# Fitting a nanobody to a HEAT repeat surface

A tryptophan stands out among the helices of this site on the HEAT repeat domain-containing protein of Hoyosella rhizosphaerae, offering a broad ring for a nanobody to lean on. Every structure here is predicted, and every binding outcome is inferred from those models, not measured.

Target sequence: MSDSERQAQFEAVEAKRQEMVRKLREAQQPILADLRAVGFDVDSLWSLGSRPKSYTAALPVLLKHLERGGYPDRIMGALAFRLGVKEMRPYWDTLRDMYVRATGGDERQGFAAALAEIVTREREEDLISLILDDNLDDSRILLLRGLTRLRSDRSRAVMESLVDHPVLGKAATGVVHQRELRQARKNRKSAAR

Starting nanobody: QVQLQESGGGLVQAGGSLRLSCAASGSILEIYAMGWYRQAPGKEREFVAGINPYGFTVYADSVKGRFTISRDNAKNTVYLQMNSLKPEDTAVYYCAVLDRAPANVRSWRAAGADYWGQGTQVTVSS

Co-folded model of the target and the binder:
Amino acid sequence: MSDSERQAQFEAVEAKRQEMVRKLREAQQPILADLRAVGFDVDSLWSLGSRPKSYTAALPVLLKHLERGGYPDRIMGALAFRLGVKEMRPYWDTLRDMYVRATGGDERQGFAAALAEIVTREREEDLISLILDDNLDDSRILLLRGLTRLRSDRSRAVMESLVDHPVLGKAATGVVHQRELRQARKNRKSAAR
Amino acid sequence: QVQLQESGGGLVQAGGSLRLSCAASGSILEIYAMGWYRQAPGKEREFVAGINPYGFTVYADSVKGRFTISRDNAKNTVYLQMNSLKPEDTAVYYCAVLDRAPANVRSWRAAGADYWGQGTQVTVSS
Repeated sequence: MSDSERQAQFEAVEAKRQEMVRKLREAQQPILADLRAVGFDVDSLWSLGSRPKSYTAALPVLLKHLERGGYPDRIMGALAFRLGVKEMRPYWDTLRDMYVRATGGDERQGFAAALAEIVTREREEDLISLILDDNLDDSRILLLRGLTRLRSDRSRAVMESLVDHPVLGKAATGVVHQRELRQARKNRKSAAR
Repeated sequence: QVQLQESGGGLVQAGGSLRLSCAASGSILEIYAMGWYRQAPGKEREFVAGINPYGFTVYADSVKGRFTISRDNAKNTVYLQMNSLKPEDTAVYYCAVLDRAPANVRSWRAAGADYWGQGTQVTVSS
């Protein structure tokens, strides 16, 4: 590839990136306007999660736009991901149903991350059923964090059973291995006392 | 403009641990996939571990179970916890940023990064 061809390829990649950024900035404007109306003056959806203070008052705005839909996949994913806070625990069924229906890759990952963050012991079996649903894609890997957070005997047993799973096995193996390392450290500290 | 600063490399005995950090600067970093690659002397750069904006992680088979990638969006930082280090892990480790979400694990391994750090040396002595 000549230097001239290499430069043209670089410029095409950069132009594609700038077009994506422009489209995302334009598409999110109605959401940003609503966020401003409830006290959140941010330049982008992605800035909301980087702020030092809680965005609990913004959650109804995020959910409203997510339910309305019609945004690019990356915006749908960002909206879903921001709902991964404890205040959204009462909305488990709503978020679970949206996850199952979602068609975009970022959208599905955003919902899976949110569900993993909000799951409670009462929802443990529903989480497990989503993890084991072979009709869902590899976004289910994000749900595994929910099992880790629950810290029940049931969640540990399920994680161990997944180490040979064709989609989930690599992630489950990593979690099981880290648990074994932490237990070995605890055993050494107890013995040294 | 995305800029990457790696740290945490060094010399360690076989069986030891190191934690690499990559601090990133720039806007809209939460939408980027981030990863670690390494290059040993005389070898091609190879993929080590990657993490997408939503926490989905991928590992090369050679490091699975020993290395853990994570990210802290509040600090714009990605980490690589490296345990049970072996002499064959000796390499310069590079932080990388991709501006698209990979569709699957193979896309991580095949993708060229859009931005690279300067690298940090990891040396594992026997």

Numbering is sequential along each chain, not by an antibody scheme. Edited residues are the binder's, and the partners they touch are the target's. At the start, the binder's CDR1 loop rests on target Trp46, CDR2 covers target Phe81, and CDR3 reaches target Arg74. Each design is built on the running best and compared with it.

## The three binding loops

Design 1 changes isoleucine 28 to leucine, alanine 101 to glutamine and asparagine 104 to glutamine. Ala101 grazes target Asp106, and the others have no steady partner. The predicted effect is strongly positive, and this becomes the running best. Leu28 settles against target Val21 and Trp46, while the glutamines make little contact. Leucine's shape may suit this nonpolar patch, though no edit is isolated.

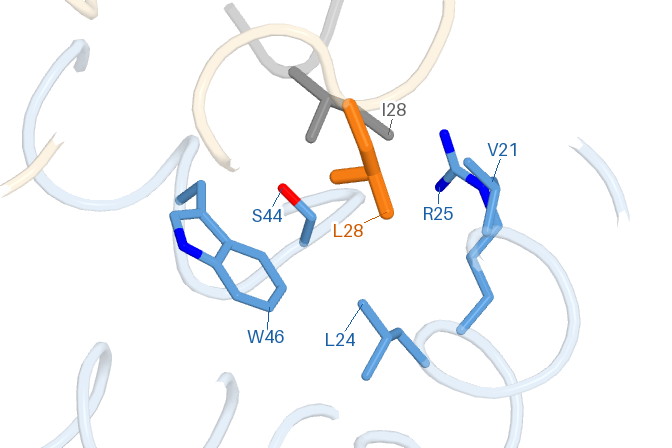
Isoleucine 28 to leucine near target Val21 and Trp46, with the old side chain gray, the new one orange and target residues blue. Here and below, any dashes link polar atoms that lie close in one sampled model; the text goes by what most predictions agree on, which may be fewer bonds.

Design 2 changes tyrosine 54 to arginine, glycine 55 to valine and phenylalanine 56 to tyrosine. Tyr54 lies against target Gly77, Phe81, Gln109 and Gly110 and hydrogen-bonds to Asp106; Gly55 skims Leu142 and Arg145, and Phe56 touches Ile141. The predicted effect is strongly negative. Arg54 keeps only Phe81 and a bond to Gln109, Val55 finds no partner, and Tyr56 moves to Leu142. A flexible, charged chain probably replaces the ring poorly.

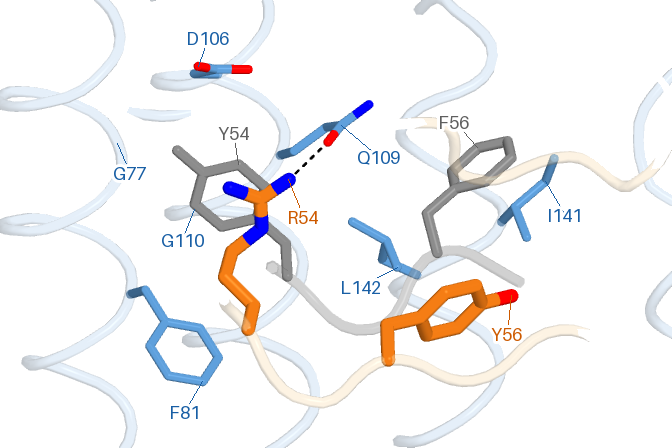
Tyrosine 54 to arginine and phenylalanine 56 to tyrosine, with target Phe81, Asp106 and Leu142.

Design 3 takes leucine 29 to glutamate, proline 53 to alanine and phenylalanine 56 to valine. Leu29 and Pro53 brush target Arg17 and Phe81 respectively, and Phe56 rests on Ile141. Here the predicted effect is negative. The pose shifts: Glu29 reaches target Leu24, Gln28 and Trp46, and Val56 meets Leu142, but binder Arg106 loses its salt bridge to target Asp138. The shift may cost more than it gains.

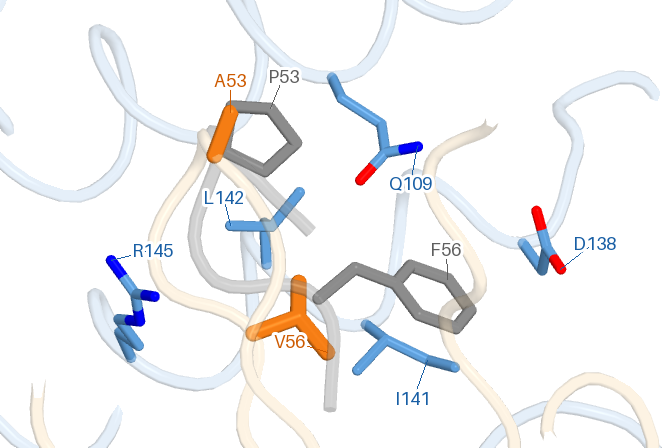
Phenylalanine 56 to valine and proline 53 to alanine, with target Ile141 and Leu142.

Design 4 changes tyrosine 32 to asparagine and alanine 103 to valine. Tyr32 leans on target Arg17, and Ala103 on Gly105 and Asp106. With a positive predicted effect, both edits join the running best. Asn32 hydrogen-bonds to Arg17, and Val103 nestles among target Gln109, Asp138, Ile141 and Leu142. Either the polar bond or the added nonpolar bulk could be responsible.

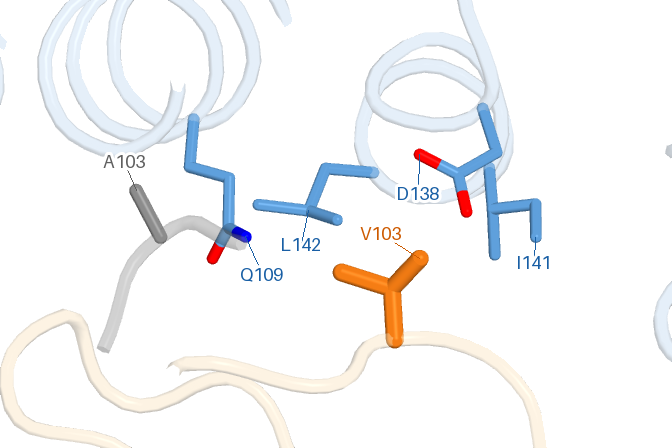
Alanine 103 to valine near target Ile141 and Leu142, with the old binder laid onto the new pose.

## Around target Phe81 and Arg74

Design 5 changes asparagine 32 to tryptophan, tyrosine 54 to phenylalanine and phenylalanine 56 to tyrosine. Asn32 bonds to target Arg17 and Tyr54 to Asp106, while Phe56 covers Ile141 and Leu142. A large negative effect is predicted. Trp32 lies on Arg17 and Met20, Phe54 retains only Phe81, and Tyr56 keeps the same partners. The lost hydrogen bonds and reduced packing at 54 may both contribute.

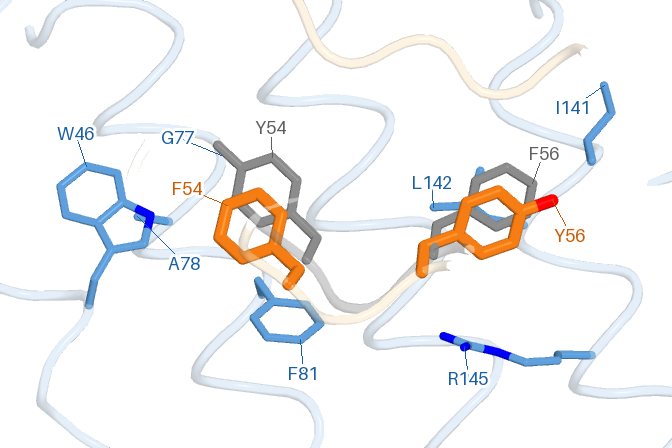
Tyrosine 54 to phenylalanine and phenylalanine 56 to tyrosine, with target Phe81, Ile141 and Leu142.

Design 6 takes valine 58 to asparagine, aspartate 99 to leucine and glutamine 104 to arginine. Val58 has no steady partner, Asp99 forms a salt bridge with target Arg74, and Gln104 bonds to Asp138. The predicted effect is neutral, so the running best stays. Asn58 remains free, Leu99 keeps a backbone bond to Arg74, and Arg104 pairs with Asp138. One salt bridge may offset the other, or neither may matter much.

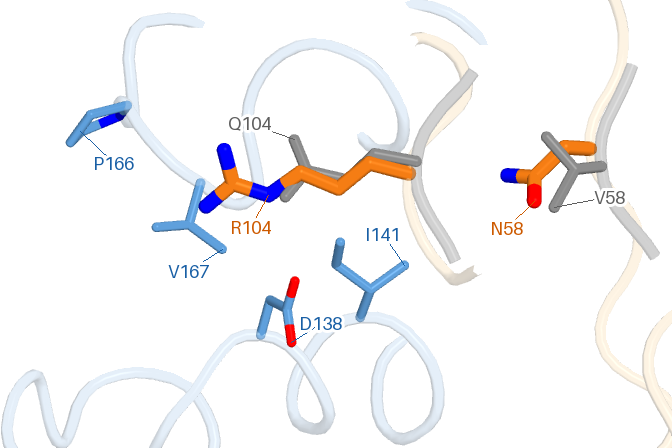
Glutamine 104 to arginine and valine 58 to asparagine, with target Asp138 and Val167.

Design 7 changes tyrosine 54 to tryptophan, aspartate 99 to asparagine and glutamine 104 to asparagine. The old side chains bond to target Asp106, Arg74 and Asp138 respectively. The prediction is essentially unchanged, and the edits are not kept. Those side-chain bonds vanish, but Trp54 spans target Phe81, Gln109 and Gly110, Asn99 holds Arg74 through its backbone, and Asn104 touches Ile141. Broad aromatic packing may make up for the missing hydroxyl.

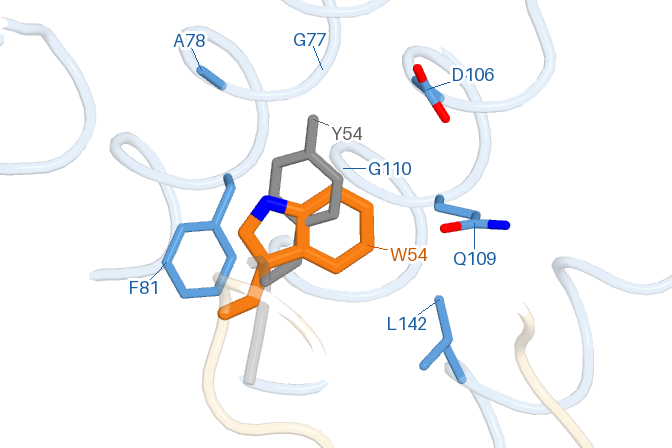
Tyrosine 54 to tryptophan, with target Phe81, Gln109 and Gly110.

Design 8 changes isoleucine 31 to valine, asparagine 52 to lysine and aspartate 99 to glycine. Ile31 sits among target Met20, Leu24 and Trp46, Asn52 bonds to Gln109, and Asp99 pairs with Arg74. The predicted effect is strongly negative. The binder cannot be placed reliably, so there are no new contacts to explain the result.

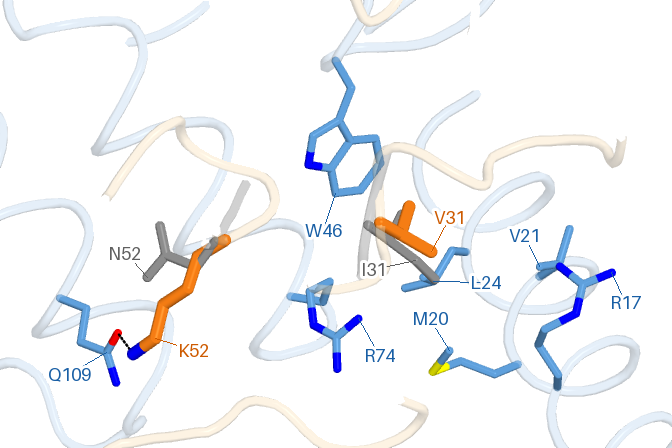
Isoleucine 31 to valine and asparagine 52 to lysine, with target Met20, Trp46 and Gln109.

## Target Val21, Trp46 and Asp106

Design 9 takes leucine 28 to methionine, glutamate 30 to methionine and valine 103 to alanine. Leu28 touches target Val21, Leu24 and Arg25, Glu30 lies on Trp46, and Val103 meets Ile141 and Leu142. The effect is predicted to be negative. Both methionines touch Trp46, but Ala103 only skims Asp138 and Ile141, and binder Gln104 loses its bond to Asp138. Thinner CDR3 packing is a plausible cause.

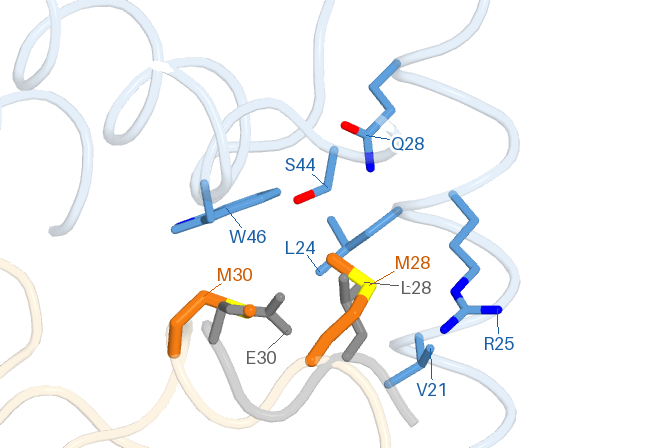
Leucine 28 to methionine and glutamate 30 to methionine, with target Val21 and Trp46.

Design 10 changes leucine 28 to glutamine and tyrosine 54 to leucine. Leu28 occupies the target's Val21 patch, and Tyr54 contacts Gly77, Phe81 and Asp106. The pair has a negative predicted effect. Gln28 keeps just a backbone bond to Arg17, while Leu54 leaves Asp106 and lies against Trp46, Ala78 and Phe81. A polar amide seems ill suited to the nonpolar patch, though either edit could matter.

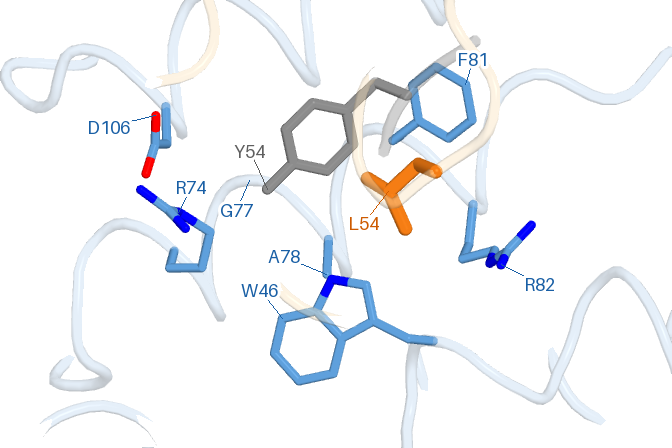
Tyrosine 54 to leucine, with target Trp46, Ala78 and Phe81.

Design 11 changes asparagine 32 to tyrosine, tyrosine 54 to glutamate and glutamine 101 to tryptophan. Asn32 bonds to target Arg17, and both Tyr54 and Gln101 to Asp106. The predicted effect is negative and large. Tyr32 merely rests on Arg17, Glu54 turns to Trp46 and Arg82, and Trp101 bonds to Gln109. Leaving acidic Asp106 without these donors may outweigh the new salt bridge to Arg82.

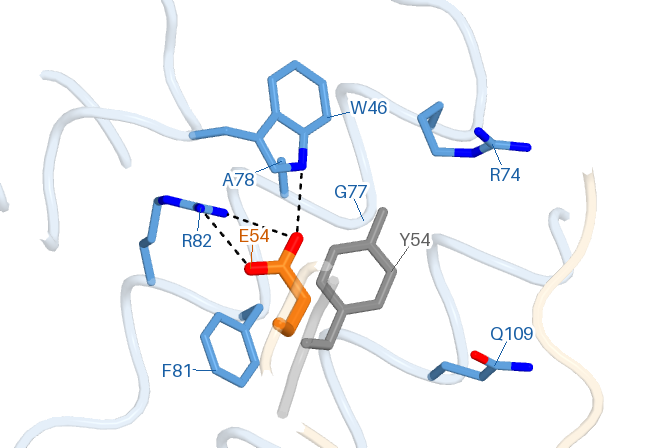
Tyrosine 54 to glutamate, with target Trp46, Phe81 and Arg82.

Design 12 takes leucine 28 to isoleucine, leucine 29 to phenylalanine and glutamine 101 to isoleucine. Leu28 touches target Arg17, Val21, Leu24 and Arg25, Leu29 grazes Arg17, and Gln101 bonds to Asp106. A strongly negative predicted effect follows. Ile28 loses Leu24 and the backbone bond to Arg17, Phe29 has no lasting contact, and Ile101 trades Asp106 for Arg74. Poorer CDR1 seating and the missing amide are both candidate causes.

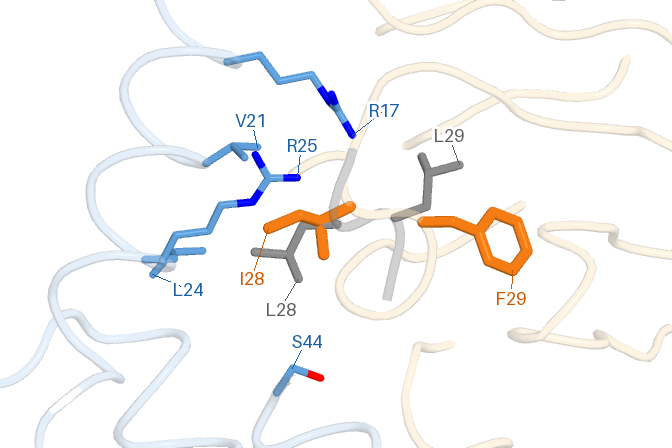
Leucine 28 to isoleucine and leucine 29 to phenylalanine, with target Arg17, Val21 and Leu24.

Design 13 changes tyrosine 54 to leucine and glycine 55 to phenylalanine. Tyr54 spans target Gly77, Phe81 and Asp106, while Gly55 just reaches Phe81. The predicted effect is strongly negative. Phe55 takes over Phe81, Leu54 sits on Gly77 and Ala78, and binder Leu28 and Asn32 lose their bonds to target Arg17. The disturbance appears to spread from CDR2 to CDR1.

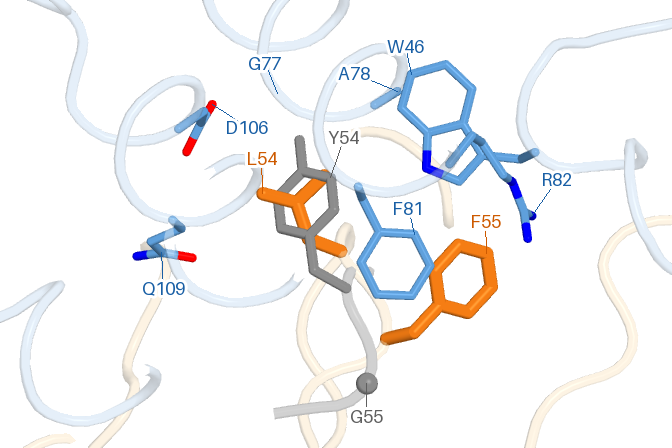
Tyrosine 54 to leucine and glycine 55 to phenylalanine, with target Gly77, Ala78 and Phe81.

## The helix carrying target Arg17

Design 14 changes serine 27 to leucine and asparagine 52 to leucine. Ser27 hydrogen-bonds to target Arg17 and Arg25, and Asn52 to Gln109. Together the edits have a large negative predicted effect. Leu27 only brushes Arg17 and Leu52 hardly reaches Gln109, while binder Ile31 leaves target Met20 and Leu24. Leucine side chains cannot hydrogen-bond, which probably matters beside these polar partners.

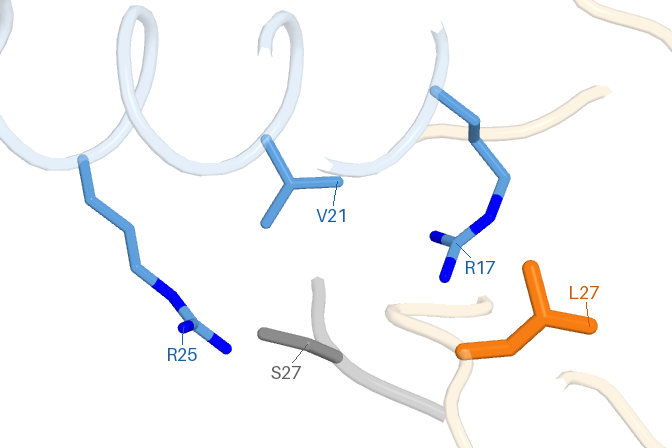
Serine 27 to leucine, with target Arg17, Val21 and Arg25.

Design 15 takes serine 27 to tyrosine, aspartate 114 to methionine and tyrosine 115 to phenylalanine. Ser27 holds target Arg17 and Arg25, Asp114 touches Val13, and Tyr115 bonds to Glu14. The predicted effect is negative. Tyr27 lies on Arg17, Met114 stays on Val13, and Phe115 adds Phe10 but loses the bond. Binder Leu28 slips off target Val21 and Leu24, suggesting that bulk at 27 unseats CDR1.

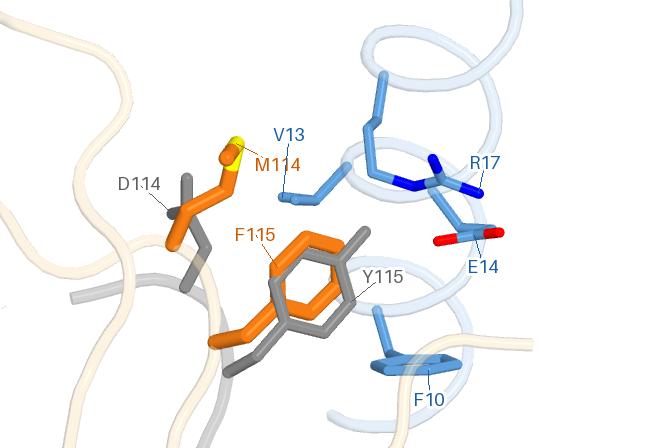
Tyrosine 115 to phenylalanine and aspartate 114 to methionine, with target Phe10, Val13 and Glu14.

## Across the site, from target Phe81 to Arg25

Design 16 changes glycine 55 to glutamate, valine 105 to glutamate and alanine 110 to proline. Gly55 skims target Phe81, and the others lack steady partners. The predicted effect is positive, making this the running best. Glu55 rests against Phe81, Glu105 forms a salt bridge with target Lys170, and Pro110 stays free. The charge pair is a plausible reason, but it is not tested alone.

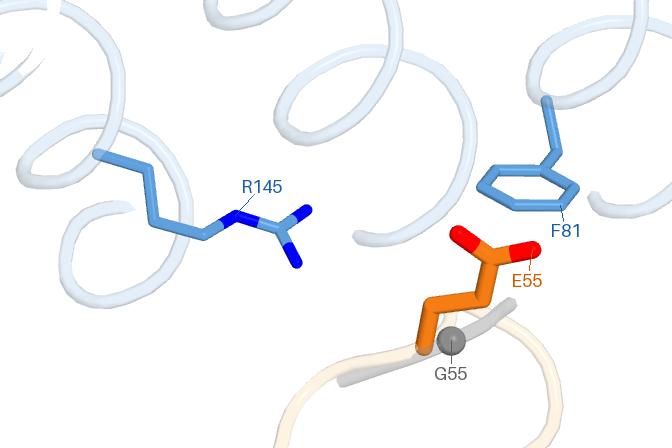
Glycine 55 to glutamate, with target Phe81 and Arg145.

Design 17 changes leucine 29 to phenylalanine, isoleucine 31 to arginine and tyrosine 54 to valine. Leu29 grazes target Arg17, Ile31 contacts Met20, Leu24 and Trp46, and Tyr54 spans Phe81 and Asp106. The effect is predicted to be strongly negative. The binder adopts a different pose, with Arg31 on target Tyr55 and Phe81, Val54 on Arg145, and Phe29 unengaged. Replacing well-packed side chains in both loops probably removes the original footing.

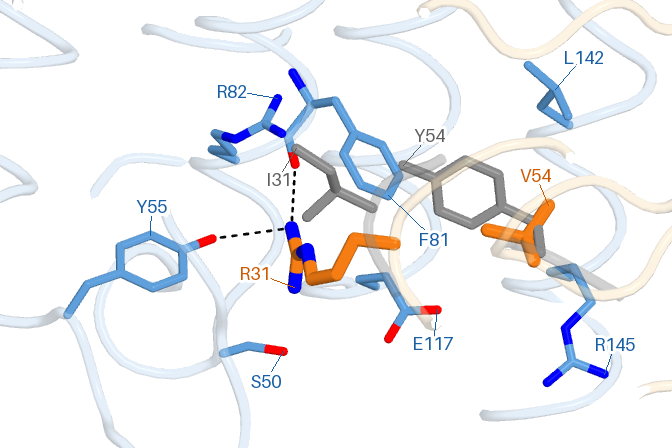
Tyrosine 54 to valine and isoleucine 31 to arginine near target Tyr55, Phe81 and Arg145, with the old binder laid onto the new pose.

Design 18 takes leucine 29 to glutamate and glutamine 101 to arginine. Leu29 lightly touches target Arg17, and Gln101 bonds to Asp106. The predicted effect is neutral, and the running best stands. Glu29 pairs with target Arg25 and reaches Val21, Leu24 and Trp46, while Arg101 pairs with Asp106. Binder Ser27 loses its bonds to Arg17 and Arg25, so gains and losses may cancel.

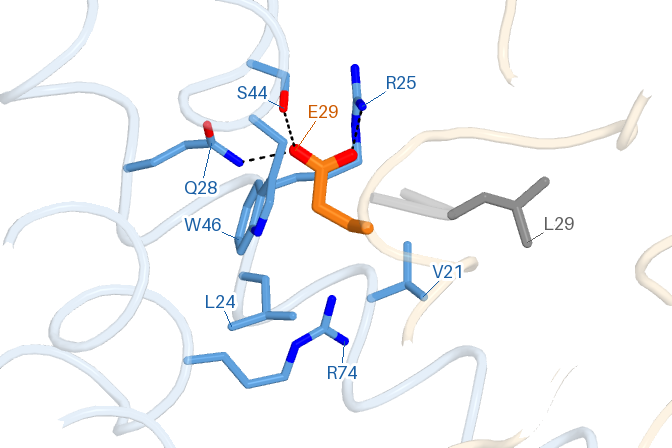
Leucine 29 to glutamate near target Arg25 and Trp46, with the old binder laid onto the new pose.

## The whole interface

Design 16 is the overall best, with a confidently modelled interface and a strongly positive predicted effect relative to the start. It carries the edited residues Leu28, Asn32, Glu55, Gln101, Val103, Gln104, Glu105 and Pro110.

Final nanobody: QVQLQESGGGLVQAGGSLRLSCAASGSLLEINAMGWYRQAPGKEREFVAGINPYEFTVYADSVKGRFTISRDNAKNTVYLQMNSLKPEDTAVYYCAVLDRQPVQERSWRPAGADYWGQGTQVTVSS

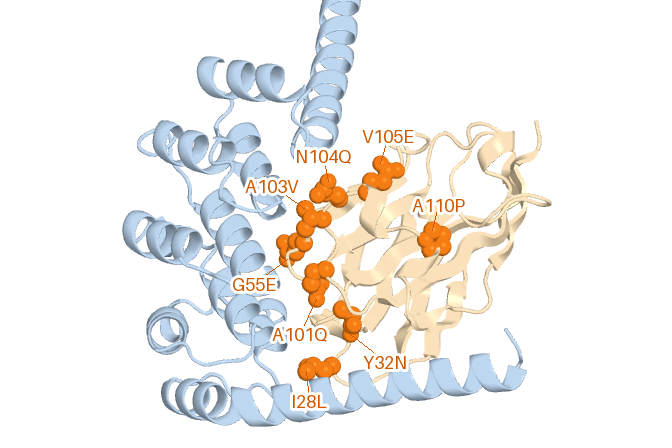
The final complex, with the target pale blue, the binder pale orange and side chains that differ from the start as orange spheres.

Because the edits come in groups, preferences at single positions are inferences. In CDR1, the predictions favor nonpolar Leu28 and Ile31 against target Met20, Val21, Leu24 and Trp46, flanked by small, polar Ser27 and Asn32 for target Arg25 and Arg17. In CDR2, they favor Asn52 facing target Gln109, tyrosine or tryptophan at 54 beside target Phe81, and Phe56 on target Ile141 and Leu142. In CDR3, they favor glutamine or arginine at 101 for target Asp106, valine at 103 for target Ile141 and Leu142, and glutamate at 105 for target Lys170. Binder positions 99 and 104 tolerate several side chains.

The predictions disfavor bulk at binder position 27, a polar side chain at 28, nonpolar ones at 52 and 101, and aliphatic or charged ones at 54. They favor new salt bridges only where the existing packing and hydrogen bonds survive.